# A nanobody against CheW, one question at a time

On the purine-binding chemotaxis protein CheW from Alphaproteobacteria, this nanobody covers a surface made of strands, a short helical stretch and nearby loops. Valine and leucine side chains lie there beside charged residues and exposed backbone.

Target sequence: MQTTTATTLGQDYLTIALDEDIFALPVATVREVLDPPPMTRVPFAPAHVPGLVNVRGNVMPLLDLRTRFGMAAAEDRETTRLIVTHVDRPGDPFLVGLRADAVYEVIDIAQGALRPAPPGSTRWPAALMQGVIQRGDRYVIVLDLAEIVAADAARPQ

Starting nanobody: QVQLQESGGGLVQPGGSLRLSCAASGFTDDVNRARWYRQAPGEEREFVAFIFLPAGLTNYADSVKGRFTISRDNGKNTLYLQMNSLKPEDTAVYFCVAFAGVNDYSWGQGTQVTVSS

This is the structural model for those sequences.
């Protein structure tokens, strides 16, 4: 029973808010969506990985998506969510909690709809995105999770 | 591969209700979304309903919106499709599909729903 792969040509993405912009990540990577739990701060950590969270016994880094993209940090609100995301690494998969301003909906994106961001179409670093999807007069910015969590961003030994 | 087992179909009068169930032997907690599809004889398989389990977000086909509800029973690892105000055009075999990644699970044989007086 393997025709399912051939019939699922589009992919599902979870849309989220950071500041006034809409971002997205593949739903296949999402394990949980939670209200933000208490964070244990790590001294001298990069601004985008300020600490650790404990999710049902699993300790994982909290990655602040705002500061990863160079936005100002914001305090938690009623809409703030932690998105527990599985990063697939051979032999050593790990979890990271992505802090986002809100979680919106799941959208199904047709094959080929994801495009490289046109030059000047967004103020955010292209290296942290897989591309954009145009919905009406707005872009949805698709995260590159591998680049966002890349170890060189936290290169301390 | 994990097989899904749909159940709860049957013969029902127009305007009636049914609740379909979708259960998996060996269900894992990395399943994070599911869909219901339906297929009438000689027709292509048609999307009916979607749920994203981590956030409980749902979508429906326009033809069933307001009449059908997809949900989950946390304690039983079972997905449901509540079908209200059934119409003859809802007659079909209904299939459940669940995913952890792009293609981790397959659907089974389906359950027949027949809406007829």
């Amino acid at each position: 029973m393997q025709t399912t792969t051939a019939t699922t040509l589009g992919q599902d993405y979870l849309t989220i808010a950071l500041d006034e912009d809409i971002f997205a990540l593949p739903v296949a990577t999402v394990r949980e969506v939670l209200d933000p739990p208490p964070m244990t701060r790590v001294p001298f950590a990069p601004a985008h990985v300020p600490g650790l969270v404990n999710v049902r016994g699993n300790v994982m880094p909290l990655l602040d998506l705002r500061t990863r993209f160079g936005m100002a940090a914001a305090e938690d609100r009623e809409t703030t969510r932690l998105i527990v995301t599985h990063v697939d690494r051979p032999g050593d998969p790990f979890l990271v909690g992505l802090r986002a301003d809100a979680v919106y909906e799941v959208i199904d994106i047709a094959q080929g709809a994801l495009r490289p961001a046109p030059p000047g179409s967004t103020r955010w670093p292209a290296a942290l995105m897989q591309g954009v999807i145009q919905r009406g007069d707005r872009y949805v910015i698709v995260l590159d999770l591998a680049e966002i969590v890349a170890a060189d961003a936290a290169r301390p030994q | 591969q994990v097989q899904l087992q749909e159940s709860g179909g049957g013969l029902v009068q127009p305007g009636g209700s049914l609740r379909l169930s979708c259960a998996a032997s060996g269900f894992t907690d990395d399943v994070n979304r599911a869909r219901w599809y339906r297929q009438a004889p000689g027709e292509e398989r048609e999307f009916v309903a979607f749920i994203f389990l981590p956030a409980g977000l749902t979508n429906y086909a326009d033809s069933v919106k307001g009449r059908f509800t997809i949900s989950r029973d946390n304690g039983k690892n079972t997905l449901y499709l509540q079908m209200n105000s059934l119409k003859p055009e809802d007659t079909a075999v209904y299939f459940c599909v669940a995913f952890a990644g792009v293609n981790d699970y397959s659907w089974g044989q389906g359950t027949q729903v027949t809406v007829s007086s």

Every structure and outcome here is computed, and none is measured in an experiment. Numbering runs sequentially along each chain and follows no antibody scheme. Residues belong to the binder unless marked as the target's.

At the start, R33 and R35 in the binder's CDR1 form salt bridges with target D12, while N32 hydrogen-bonds to the backbone of target V27 and V30. In CDR2, F52 rests against target L14, V27, V30 and V106, and P54 lies along target V30, R31 and E32.

## CDR1, CDR2 and the base of CDR3

Trial 1. What does N32->V + F52->H + S106->M do, with an edit in each CDR?

Result: The calculation strongly disfavors it and finds no reliable binding pose. Valine lacks the hydrogen-bonding amide of N32, and histidine is more polar than F52 on a hydrophobic patch. Either may matter, though the three edits cannot be separated.

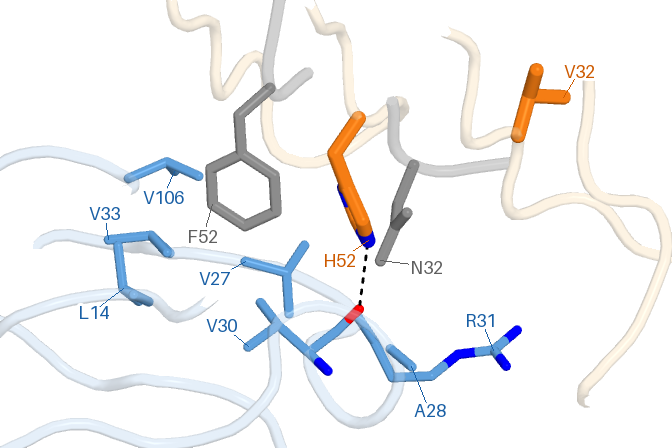
F52->H and N32->V near target L14, V27, V30 and V106, with old side chains gray, new ones orange and target residues blue. Here and below, any dashes link polar atoms that lie close in one sampled model; the text counts only contacts that most of the models share.

Trial 2. How does P54->K + F99->L fare?

Result: It is predicted to be very damaging, and the binder's placement becomes uncertain. F99 has no steady contact to lose, so suspicion falls on trading the compact proline for a flexible, positive lysine beside target R31.

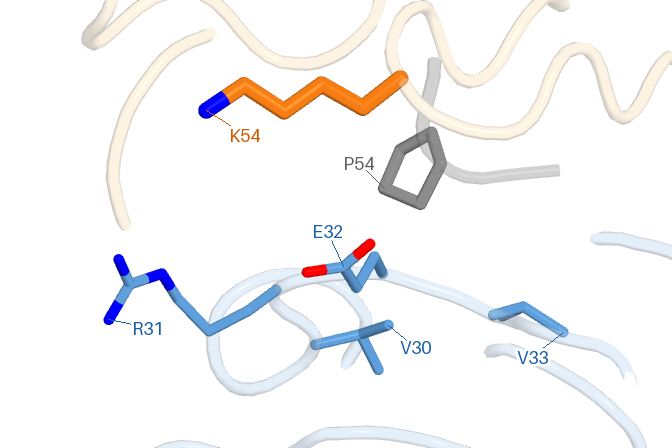
P54->K beside target V30, R31, E32 and V33.

Trial 3. What about D30->E + P54->W + N59->K?

Result: The modelled interaction gets much weaker, with no dependable pose. Beforehand, D30 only grazes target R31 and N59 has no lasting contact. Tryptophan may be too bulky for the proline's place, but that edit is not isolated.

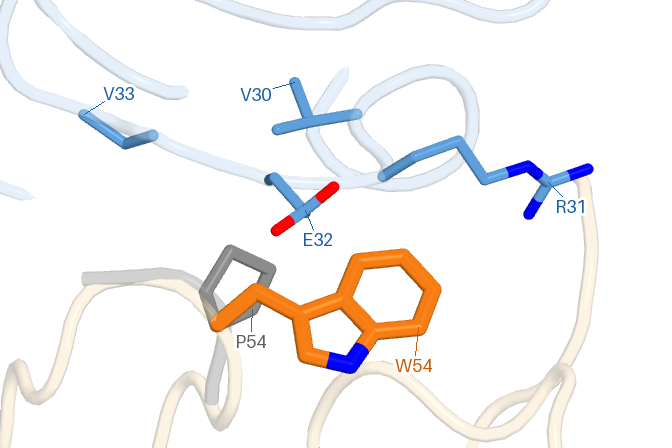
P54->W with target residues V30 through V33.

Trial 4. What follows from S106->G alone, at the end of CDR3?

Result: The calculation favors it, and this becomes the best design so far. The pose shifts, yet neither serine nor glycine holds a steady target contact, so the contacts do not explain the gain.

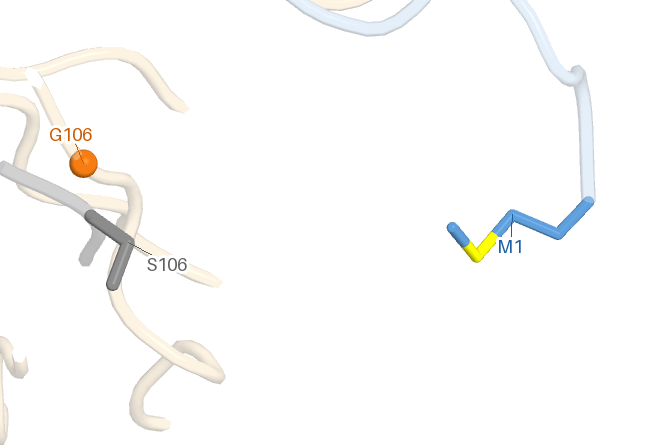
S106->G with target M1.

Trial 5. With G106 carried forward, what does R33->N + F52->W + V102->Y do?

Result: It is strongly disfavored, and no convincing complex emerges. Neutral asparagine cannot replace the salt bridge from R33 to target D12, and tryptophan may crowd the site of F52. V102 only brushes target A28, though a larger tyrosine could also contribute.

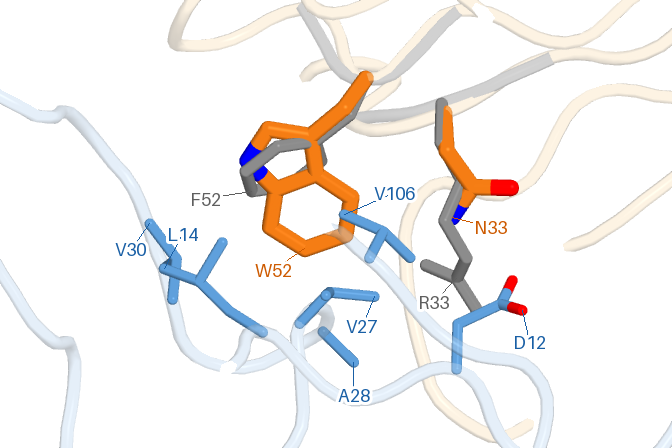
F52->W and R33->N, laid onto the earlier design's pose, near target D12, L14, V27 and V106.

Trial 6. And D29->F + R33->A + L57->I?

Result: This is predicted to be severely damaging, leaving the pose unresolved. Before the edits, D29 has no stable partner and L57 leans on target E105. Losing the charge of R33 and its packing against target D12 and V27 is a plausible but unproven cause.

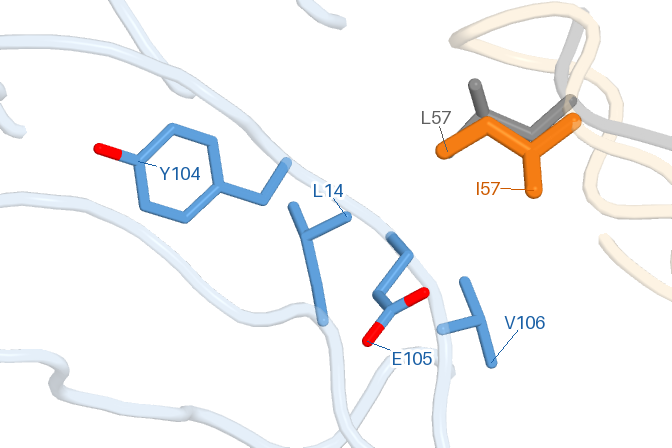
L57->I near target L14, Y104, E105 and V106.

## CDR3 and the target from A28 to R31

Trial 7. What happens in CDR3 with A100->S + G101->Y?

Result: The modelled interaction gets stronger, and both edits join the best design so far. Where glycine merely skims target A28, tyrosine lies against target A28, V30 and R31 and hydrogen-bonds to the backbone of that valine. The pose shifts, bringing framework W107 onto target T4. Position 100 has no steady contact either way, so the added aromatic surface is the likelier explanation, although the edits come together.

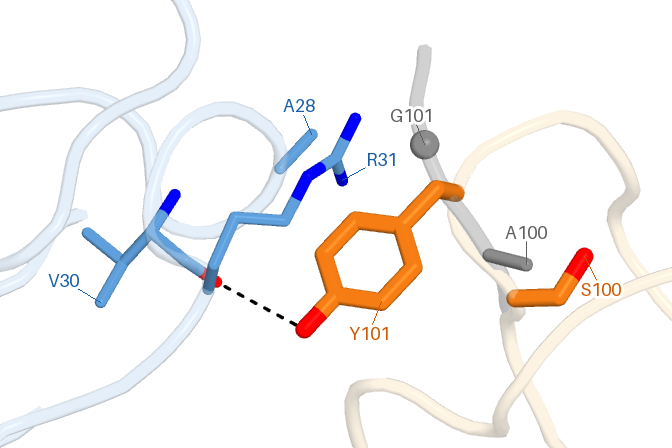
G101->Y and A100->S beside target A28, V30 and R31.

Trial 8. Where does A55->S + Y101->A + G106->I lead?

Result: The calculation strongly disfavors it. S55 still meets target V33, but A101 reaches only target A28, and I106 loses glycine's faint touch on target A6. As the binder moves, F99 and Y105 gain target L9 while N32 loses its bond to target V30. Removing the tyrosine ring may account for part of the cost.

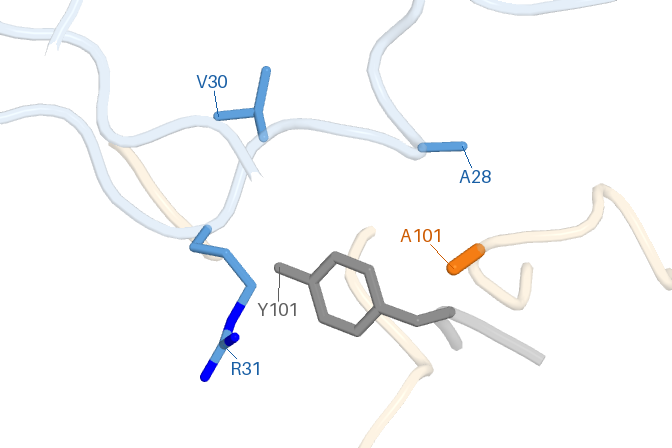
Y101->A near target A28, V30 and R31.

Trial 9. What is the effect of F50->L + G106->S, in CDR2 and CDR3?

Result: The modelled interaction gets weaker. Leucine keeps the phenylalanine's contact with target V106, and in the shifted pose N59 bonds to that residue's backbone while Y105 meets target L9. However, N32 and Y101 both lose their hydrogen bonds to target V30, and Y101 its packing there, which may outweigh the gains.

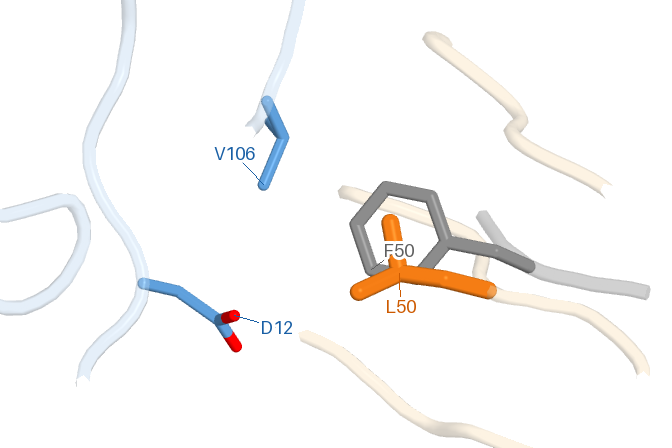
F50->L with target D12 and V106.

Trial 10. How does CDR3 respond to F99->L + Y101->S + Y105->R?

Result: The set is predicted to be highly damaging. Of the tyrosine's partners, S101 retains only target R31, and L99 loses light contacts with target A6 and T7. R105 gains a hydrogen bond to the backbone of target A6, but R33 stops packing against target D12 and W107 leaves target T4. Again, a small residue at 101 covers less of the target.

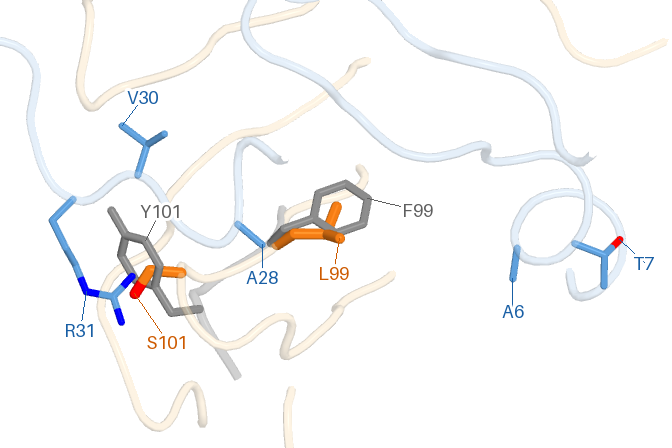
Y101->S and F99->L near target A6, T7, A28, V30 and R31.

## The CDR2 turn and the polar contacts of CDR1

Trial 11. What comes of F50->L + P54->I + G106->S?

Result: It is heavily disfavored, with no trustworthy pose. Trial 9 has the other two edits and keeps a pose, so the further harm points to P54->I. Proline here makes a backbone-to-backbone hydrogen bond with target V33, and its ring may hold the turn in a suitable shape.

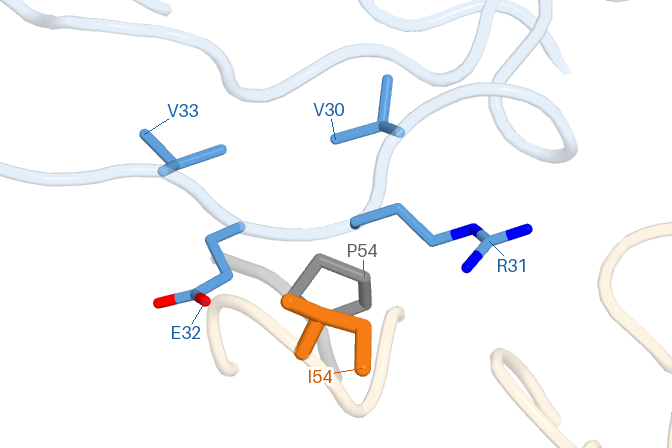
P54->I alongside target V30, R31, E32 and V33.

Trial 12. What about L53->I + G106->S?

Result: The calculation disfavors the pair. Neither residue at 53 steadily touches the target. The pose nevertheless shifts, and N32 and Y101 lose their hold on target V30, as in trial 9, which shares G106->S.

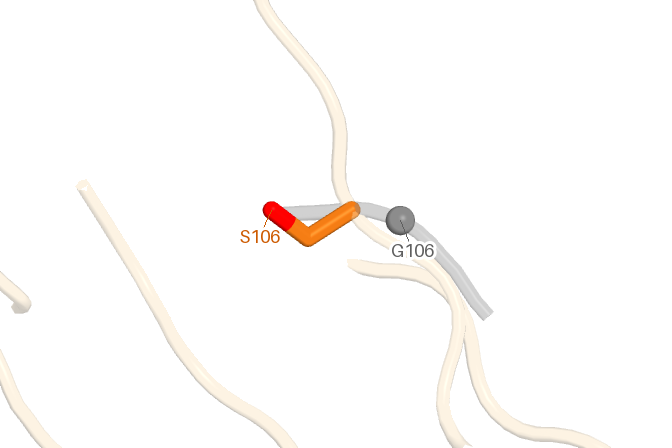
G106->S, with the old binder laid onto the new pose and no target residue close enough to draw.

Trial 13. How does R35->K + G106->S compare with the best design so far?

Result: The modelled interaction gets far weaker. Lysine preserves the salt bridge to target D12, and F99 gains target L9. The cost may lie elsewhere in the altered pose, where Y101 loses target A28 and its bond to target V30, and W107 loses target T4.

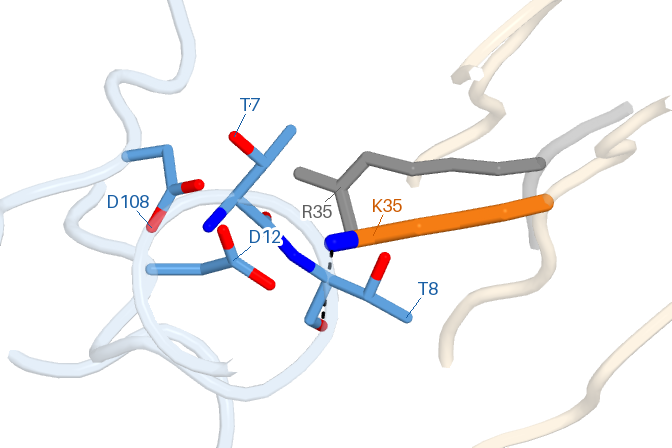
R35->K among target T7, T8, D12 and D108.

Trial 14. What does N32->R do by itself?

Result: This single edit is predicted to be very damaging, and the binder cannot be placed reliably. Asparagine's short amide bonds to the backbone of target V27 and V30. Arginine is probably too long to reproduce that geometry.

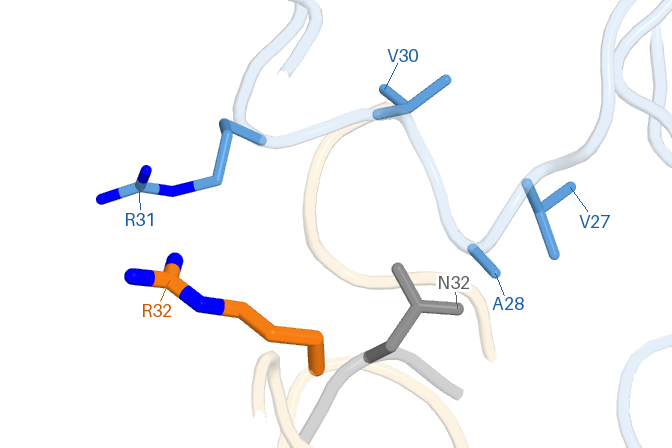
N32->R near target V27, A28, V30 and R31.

Trial 15. And G106->S by itself?

Result: It is strongly disfavored. Locally, only a glancing contact with target A6 disappears, but the binder moves. F99 gains target L9, N32 and P54 lose target V30, and P54 loses its backbone bond to target V33. Position 106 seems to act through the overall pose. The milder losses in trials 9 and 12 suggest that other edits can modify its effect.

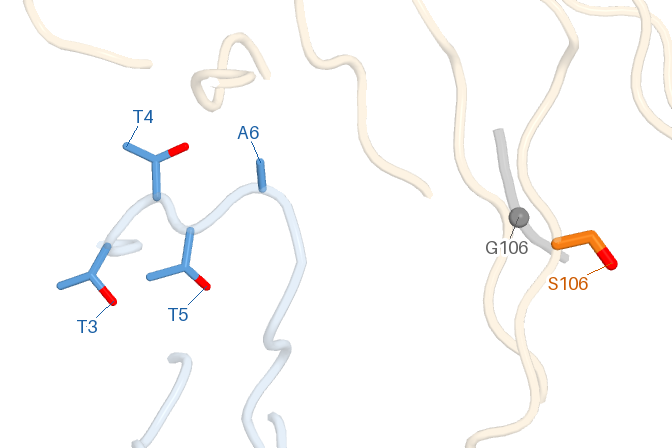
G106->S with target T3, T4, T5 and A6.

## The hydrophobic patch and its rim

Trial 16. What is the outcome of F52->S + Y105->M?

Result: The modelled interaction gets much weaker, and no credible pose remains. Y105 has no regular contact beforehand, whereas F52 spans target L14, V27, V30 and V106. A small, polar serine probably leaves that patch uncovered.

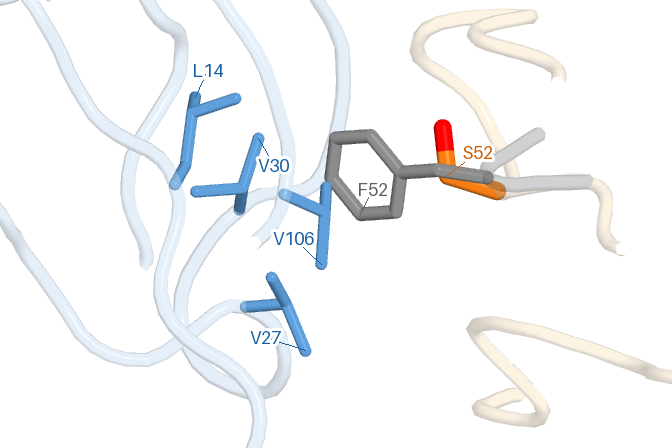
F52->S, laid onto the earlier design's pose, with target L14, V27, V30 and V106.

Trial 17. How does P54->L + G106->S turn out?

Result: The calculation strongly disfavors it. Leucine still touches target V30 and R31, but lacks the contact with target E32 and the backbone bond to target V33. F52 gains target V33 while Y101 loses target V30. Since G106->S alone is also very costly, leucine's share is unclear.

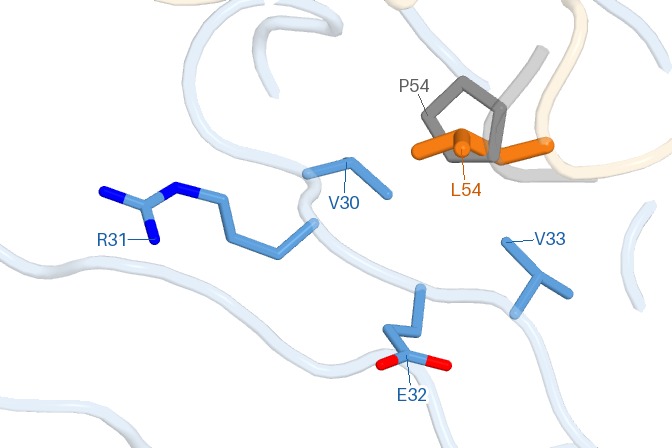
P54->L next to target V30, R31, E32 and V33.

Trial 18. What happens with R35->K + F50->L + G106->S?

Result: The combination is predicted to be advantageous and becomes the best design so far. K35 keeps the salt bridge to target D12, L50 stays against target V106, and S106 has no steady contact. In the shifted pose, Y105 and W107 gain target L9, while N32 loses its bond to target V30, L57 leaves target E105 and Y101 leaves target A28. Subsets of these edits are disfavored in trials 9, 13 and 15, so the gain depends on the combination. Perhaps smaller side chains at both 35 and 50 let the binder settle differently.

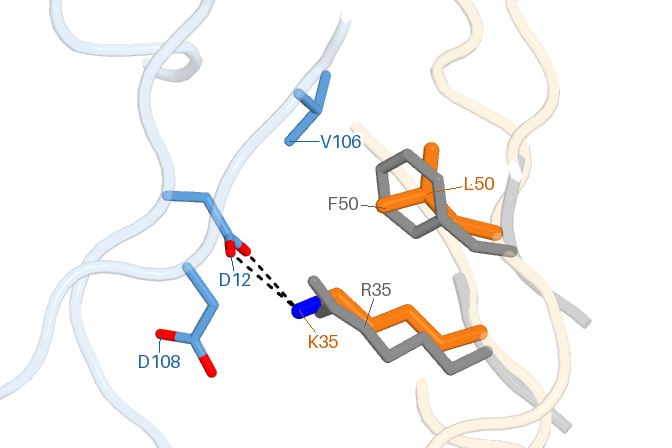
R35->K and F50->L near target D12, V106 and D108.

## The whole interface

The best design overall comes from trial 18, and its modelled interaction is far stronger than the starting one, with a confidently predicted interface. It carries R35->K + F50->L + A100->S + G101->Y, with position 106 back at serine.

Final nanobody: QVQLQESGGGLVQPGGSLRLSCAASGFTDDVNRAKWYRQAPGEEREFVALIFLPAGLTNYADSVKGRFTISRDNGKNTLYLQMNSLKPEDTAVYFCVAFSYVNDYSWGQGTQVTVSS

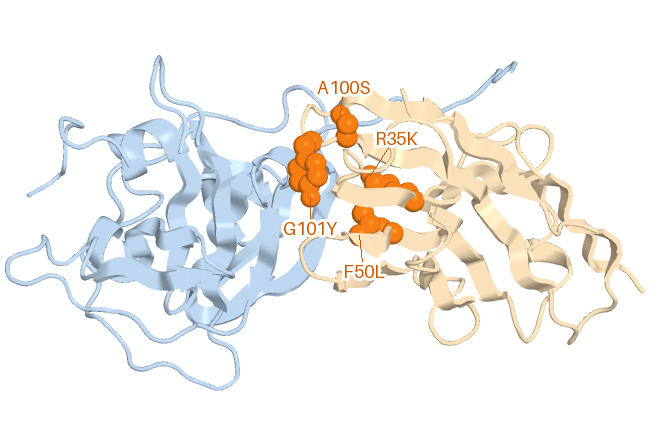
The final complex, with the target pale blue, the binder pale orange and side chains that differ from the start as orange spheres.

The predictions favor positive side chains at 33 and 35 facing target D12, and a short asparagine at 32 bonding to the backbone of target V27. In CDR2 they favor phenylalanine at 52 on the hydrophobic patch, proline at 54 along target V30 to V33, and a hydrophobic residue at 50 against target V106. Tyrosine at 101 covers target R31, while Y37, F99, Y105 and W107 gather aromatic rings around target L9.

The clearest things to avoid are arginine at 32 and isoleucine at 54. Every variant that replaces R33, F52 or P54, or shrinks Y101, is also strongly disfavored, though each carries other edits too. Positions 35, 50 and 106 are best judged together, since the calculation favors lysine, leucine and serine there as a set while disfavoring each subset tried.